Changing a minibinder against a putative pre-16S rRNA nuclease

The target, a putative pre-16S rRNA nuclease from Rhodothermales (possibly just one domain): MHSGRPRIVSVDYGERRVGLSIADPLRMFAQPLDTCSPEAAIEKLVAIHQSETIEVIVIGWPLEEEGSEGCATRHVNEYIRRLLSHMPDVNVVRWDERYTSEEAKVMLRGRSYRGKRGMVDQVAAGIILQEYLDAVSETTSPD

The starting 79-residue minibinder: NRIKEALKELLKLLKIIHRNLNPDDKEARELFYELKDEVEEIAEEEEKGEEDEEEIMKKLKEIYREMLRLLLIILKRQQ

The site has two parts. One is a target loop and strand running from L26 to P32, with F29 in the middle. The other is a helical surface where hydrophobic M107, M119, V120, V123 and I127 lie near acidic E103, E131 and D134. The binder's first helix meets the loop, while its third spans both parts.

All structures and binding outcomes here are computational estimates, and none has been measured. Each design changes the best binder so far, the incumbent, and is compared with it.

1. E9->Q + L10->K is predicted to be strongly deleterious. Both original side chains rest against target F29, and E9 also meets D24. The variant cannot be placed reliably, so its contacts are unknown. Putting a charged lysine where leucine covers an aromatic ring is a plausible cause, but the changes are not tested separately.

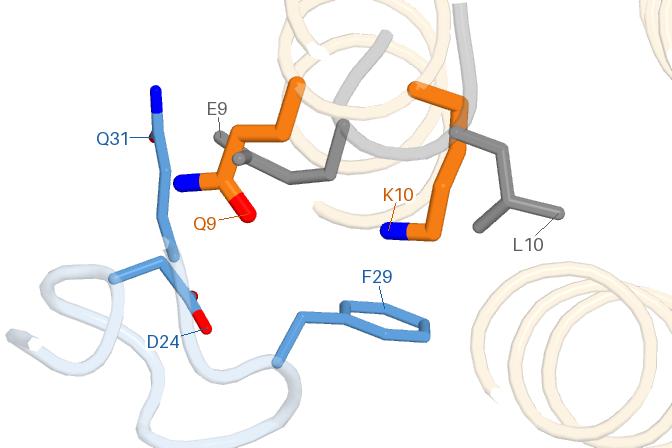
E9->Q + L10->K near target D24, F29 and Q31, with old side chains gray, new ones orange and target residues blue. These views use one predicted model apiece and draw its polar contacts as dashes; only those that persist from model to model count as bonds in the text.

2. K12->N + K61->H + L72->F leaves predicted affinity about the same. H61 stays against target F29 and adds hydrogen bonds to Q130 and D134. F72 spreads beyond target M107 and V123 to R111, V120, A124 and I127, suggesting room for a ring. Position 12 hardly participates either way. Some packing disappears elsewhere, perhaps offsetting the gains, and the incumbent stays.

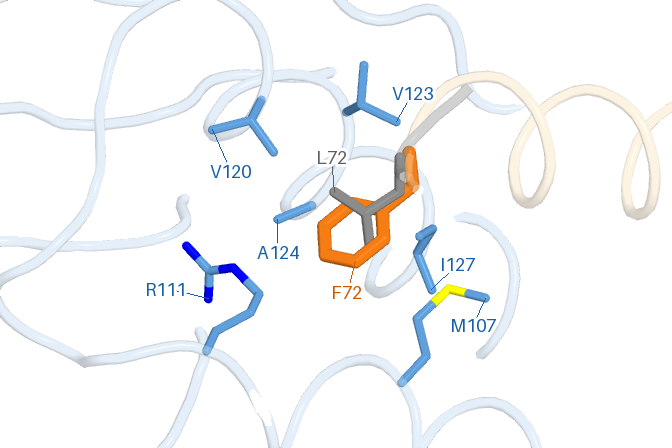
L72->F among target M107, R111, V120, V123, A124 and I127.

3. With I16->L + R65->Y + L71->G, predicted affinity falls sharply. No dependable complex emerges. I16 only grazes the target, whereas R65 forms salt bridges with its E103, E131 and D134, and L71 covers its V123. Glycine removes that cover and tends to destabilize helices, although blame cannot be assigned to one change.

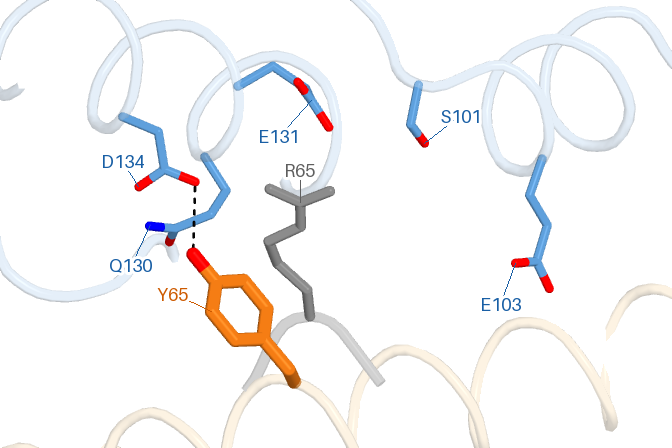
R65->Y near target E103, Q130, E131 and D134.

4. R65->L + L68->G is expected to give a weaker binder. Leucine cannot make the arginine's salt bridges, and glycine gives up the packing of L68 against target P32, I127 and Q130. The binder repositions, with both new residues scarcely reaching the target. The hole left in the middle of the interface is probably part of the cost.

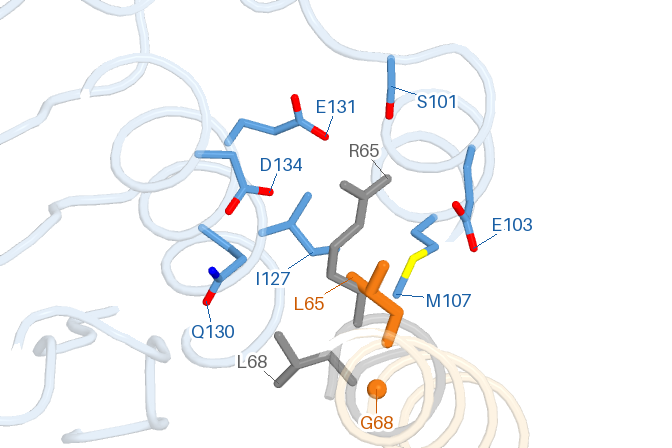
R65->L + L68->G near target E103, I127, Q130, E131 and D134.

5. For R69->H + L71->Y + L75->I, predicted binding is much weaker. The original residues lie against target M107 (position 69), V123 (71), and M119 and V120 (75). The new arrangement is too uncertain to read. A bulky tyrosine or a beta-branched isoleucine may fit this hydrophobic surface less well than leucine.

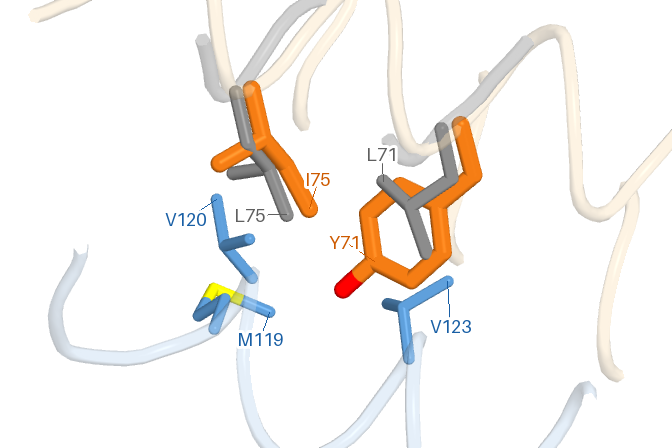
L71->Y + L75->I beside target M119, V120 and V123.

6. K61->Q + K76->L is predicted to be beneficial. Q61 keeps the contact with target F29, leans on M28 and hydrogen bonds to the M28 backbone. K76 only skims the target, but L76 settles against its M107 and V120, plausibly extending the hydrophobic face of the third helix. Binder R69 also gains a salt bridge with target E131, while the first helix loses some contacts. Either change could be responsible, and both enter the new incumbent.

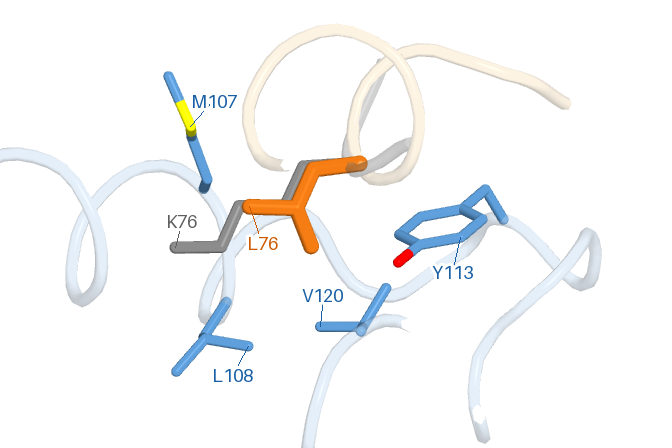
K76->L near target M107, L108 and V120, with the old binder laid onto the new pose.

7. With I16->R + L68->I, predicted affinity decreases. R16 makes new hydrogen bonds to target Q122 and the P32 backbone. However, I68 retains only target I127, losing P32 and Q130, and the binder moves enough to break the backbone hydrogen bond made by its Q61. Shape at position 68 may matter as well as hydrophobicity.

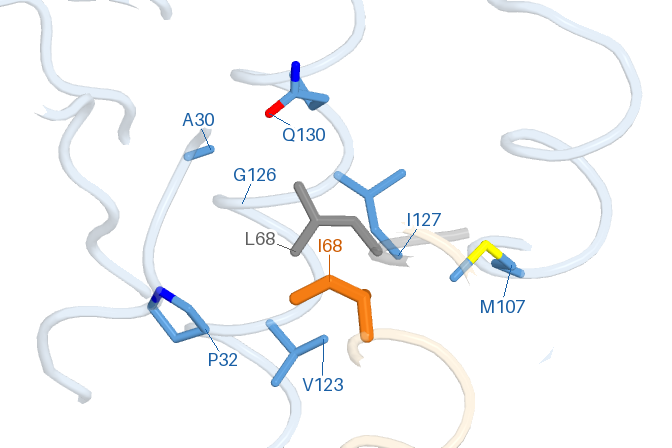
L68->I near target P32, I127 and Q130.

8. A6->V + E9->Q + L71->I is expected to make a far weaker binder. In the incumbent, A6 touches target F29, E9 hydrogen bonds to target Q31, and L71 sits on target V123. The variant has no trustworthy placement. Beta-branching at two helical contact positions could disturb the fit, but E9->Q also appears in design 1 and remains a suspect.

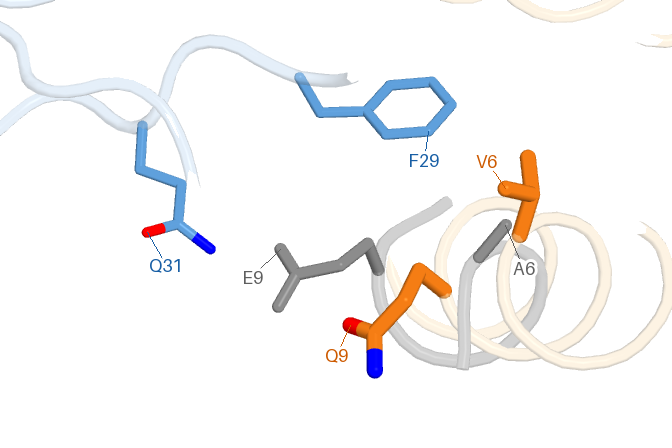
A6->V + E9->Q beside target F29 and Q31.

9. L68->F + L72->N is predicted to be deleterious. F68 keeps target P32 and I127 and reaches V123 and G126, but leaves Q130. N72 trades target V120 and I127 for M107 and V123, putting a polar amide against nonpolar side chains. The binder shifts, and its Q61 again loses the backbone hydrogen bond. Crowding at 68 and polarity at 72 are both reasonable explanations.

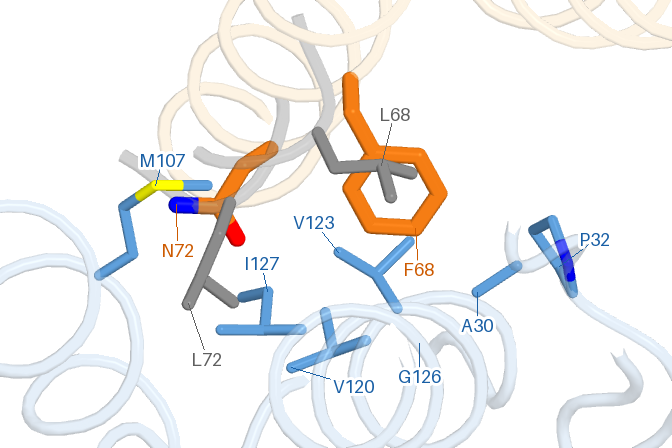
L68->F + L72->N near target P32, M107, V120, V123 and I127.

10. E9->R + Y64->F is predicted to be neutral. R9 exchanges a hydrogen bond to target Q31 for packing against D24 and F29. F64 preserves the tyrosine's contacts with target F29, A30 and Q130 but lacks its hydrogen bond to the A30 backbone. The ring therefore seems more important than the hydroxyl, unless R9 compensates. Neither change is kept.

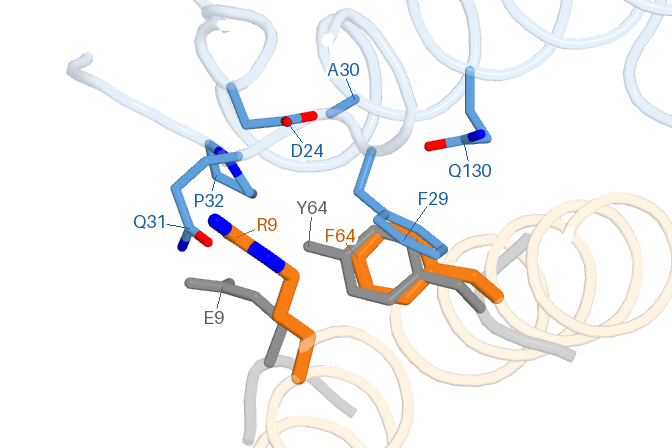
E9->R + Y64->F near target D24, F29, A30, Q31 and Q130.

11. With R65->Y + I73->K, predicted affinity rises. Y65 gives up a salt bridge with target D134, but lies against Q130 and E131 and hydrogen bonds to E131. K73 maintains the contact with target M107 and adds a salt bridge with E103. Lysine plausibly suits this border because it offers both a hydrocarbon stem and a charged tip. The pair joins the incumbent, even though binder R69 loses its bridge to target E131. This also suggests that the tyrosine alone does not explain design 3.

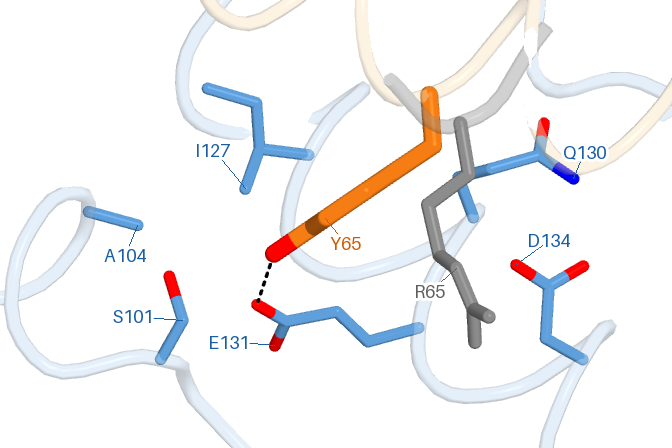
R65->Y near target I127, Q130, E131 and D134.

12. For L10->F + L72->V + L75->E, predicted binding is weaker. F10 still meets target F29. The shorter V72 keeps target M107 and picks up V123, but loses L108 and I127. E75 hydrogen bonds to the target backbone at G115, G118, M119 and V120, and the binder adopts a different position. Those bonds may not repay the lost packing and the cost of stripping water from a carboxylate.

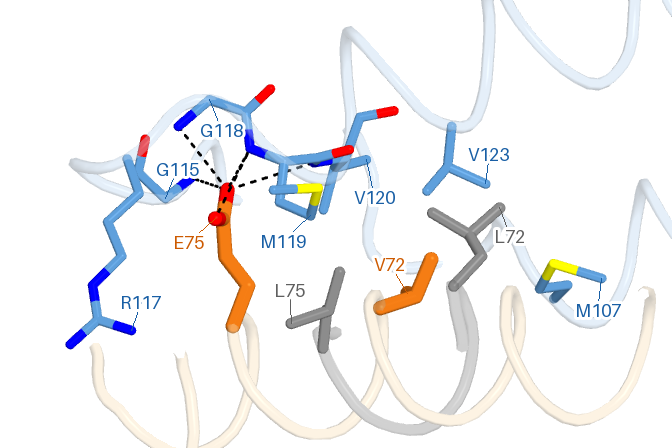
L72->V + L75->E near target M107, G115, G118, M119, V120 and V123.

13. With Y64->R + Q78->R, predicted affinity falls steeply. R64 still hydrogen bonds to the target A30 backbone and touches F29 and Q130, but no longer packs against A30. Position 78, previously without a stable contact, now brings a positive charge near target R117. Loss of the ring and charge repulsion could both contribute.

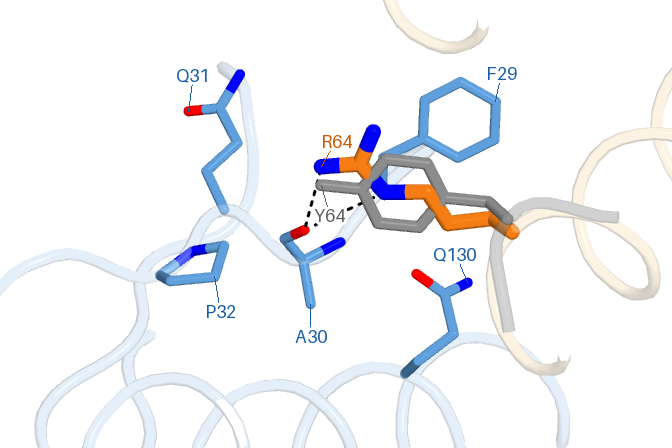
Y64->R near target F29, A30 and Q130.

14. L60->E + L76->P is predicted to be highly deleterious. E60 largely lets go of target F29. P76 abandons target M107, R111 and V120 for R117, and proline probably distorts the end of the helix. Both parts of the interface are affected, and the displaced binder loses its Q61 contacts with target M28.

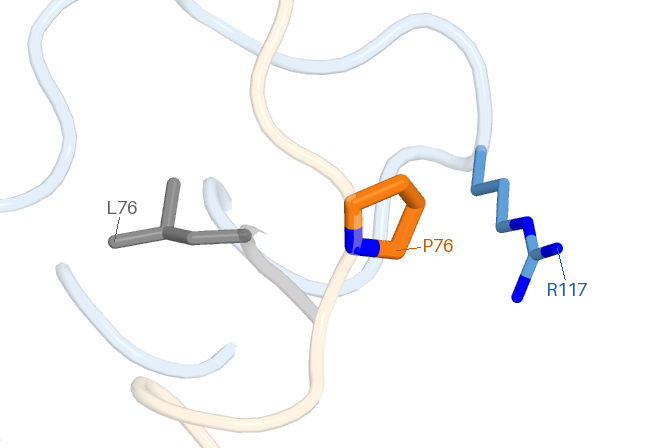
L76->P near target R117, with the old binder laid onto the new pose.

15. With A6->I + Q61->E + Y64->E, predicted binding is far weaker. No credible complex is obtained. All three original residues touch target F29, and Q61 also hydrogen bonds to target D134 and the M28 backbone. Glutamate cannot donate such bonds and may be repelled by D134, while the change at 64 removes the ring.

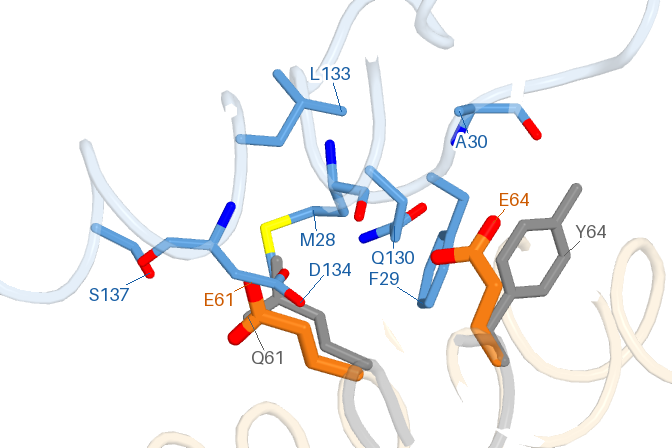
Q61->E + Y64->E near target M28, F29, A30 and D134, with the variant laid onto the earlier design's pose.

16. A6->G + I42->T + R69->I is expected to give a stronger binder. I69 replaces a salt bridge to target E103 with hydrophobic packing against I127. G6 mostly withdraws from target F29, binder R2 gains contact with target L26, and position 42 remains outside the interface. I69 is the most obvious explanation, though it is not tested alone. All three changes pass into the incumbent.

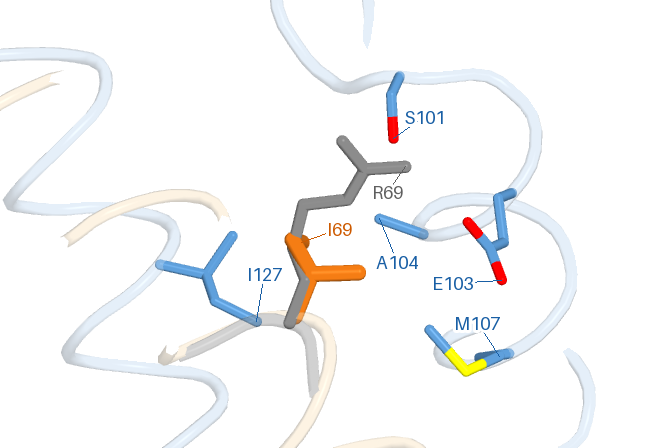
R69->I near target E103, M107 and I127.

17. With Y64->E + L75->Y, predicted affinity decreases greatly. The model cannot settle on a binding arrangement. Glutamate again removes the ring that meets target F29, A30 and Q130, and tyrosine may be too bulky for the leucine's place against target M119 and V120.

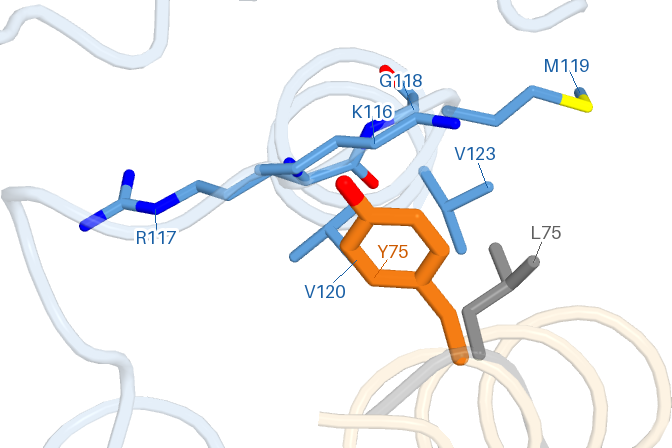
L75->Y near target M119, V120 and V123, with the variant laid onto the earlier design's pose.

18. R2->N + L76->K is predicted to be deleterious. N2 still touches target L26. K76 stays against target M107 and V120 and hydrogen bonds to the M107 backbone, but loses R111, while binder I69 slips off target I127. Read alongside design 6, this suggests that position 76 prefers leucine to lysine.

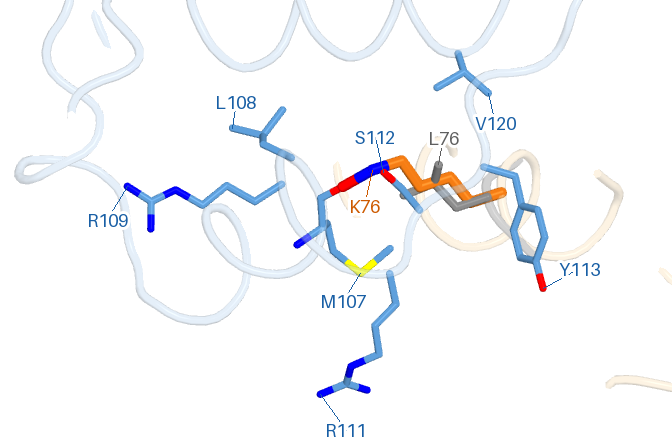
L76->K near target M107, R111 and V120.

The best binder overall is design 16, whose predicted binding is much stronger than that of the start, with a confidently modelled interface. It carries A6->G + I42->T + K61->Q + R65->Y + R69->I + I73->K + K76->L.

Its sequence: NRIKEGLKELLKLLKIIHRNLNPDDKEARELFYELKDEVEETAEEEEKGEEDEEEIMKKLQEIYYEMLILLLKILLRQQ

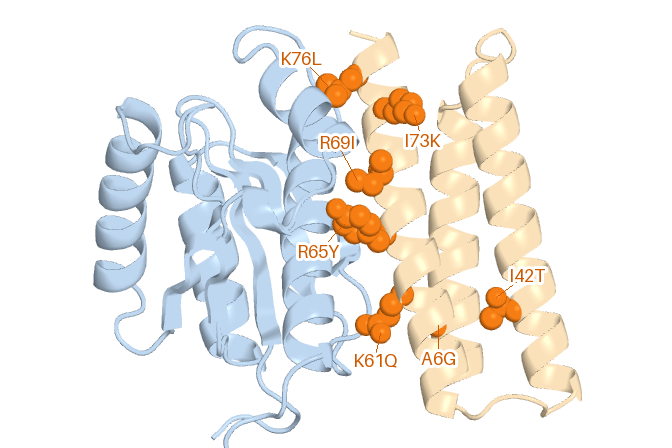
The final complex, with the target pale blue, the binder pale orange and side chains that differ from the start as orange spheres.

Since changes always come in groups, preferences at single positions are inferences. The predictions favor a continuous hydrophobic face on the binder's third helix: leucines at 68, 71, 72, 75 and 76, with isoleucine at 69, covering target P32, M107, M119, V120, V123 and I127. Phenylalanine appears tolerated at 72. Around target F29, they favor an aromatic ring at binder position 64, supported by nonpolar L10, M57 and L60. At the margins they favor binder Q61 bonding to the target M28 backbone, Y65 bonding to target E131, and K73 pairing with target E103.

The predictions argue against glycine or proline in that leucine face, replacing the leucines at 68, 71 or 75, small or polar residues at 72, and charge at 10, 60 or 64. They also disfavor acid near target D134 and positive charge near target R117. Extra hydrogen bonds do not appear to make up for disrupted hydrophobic packing.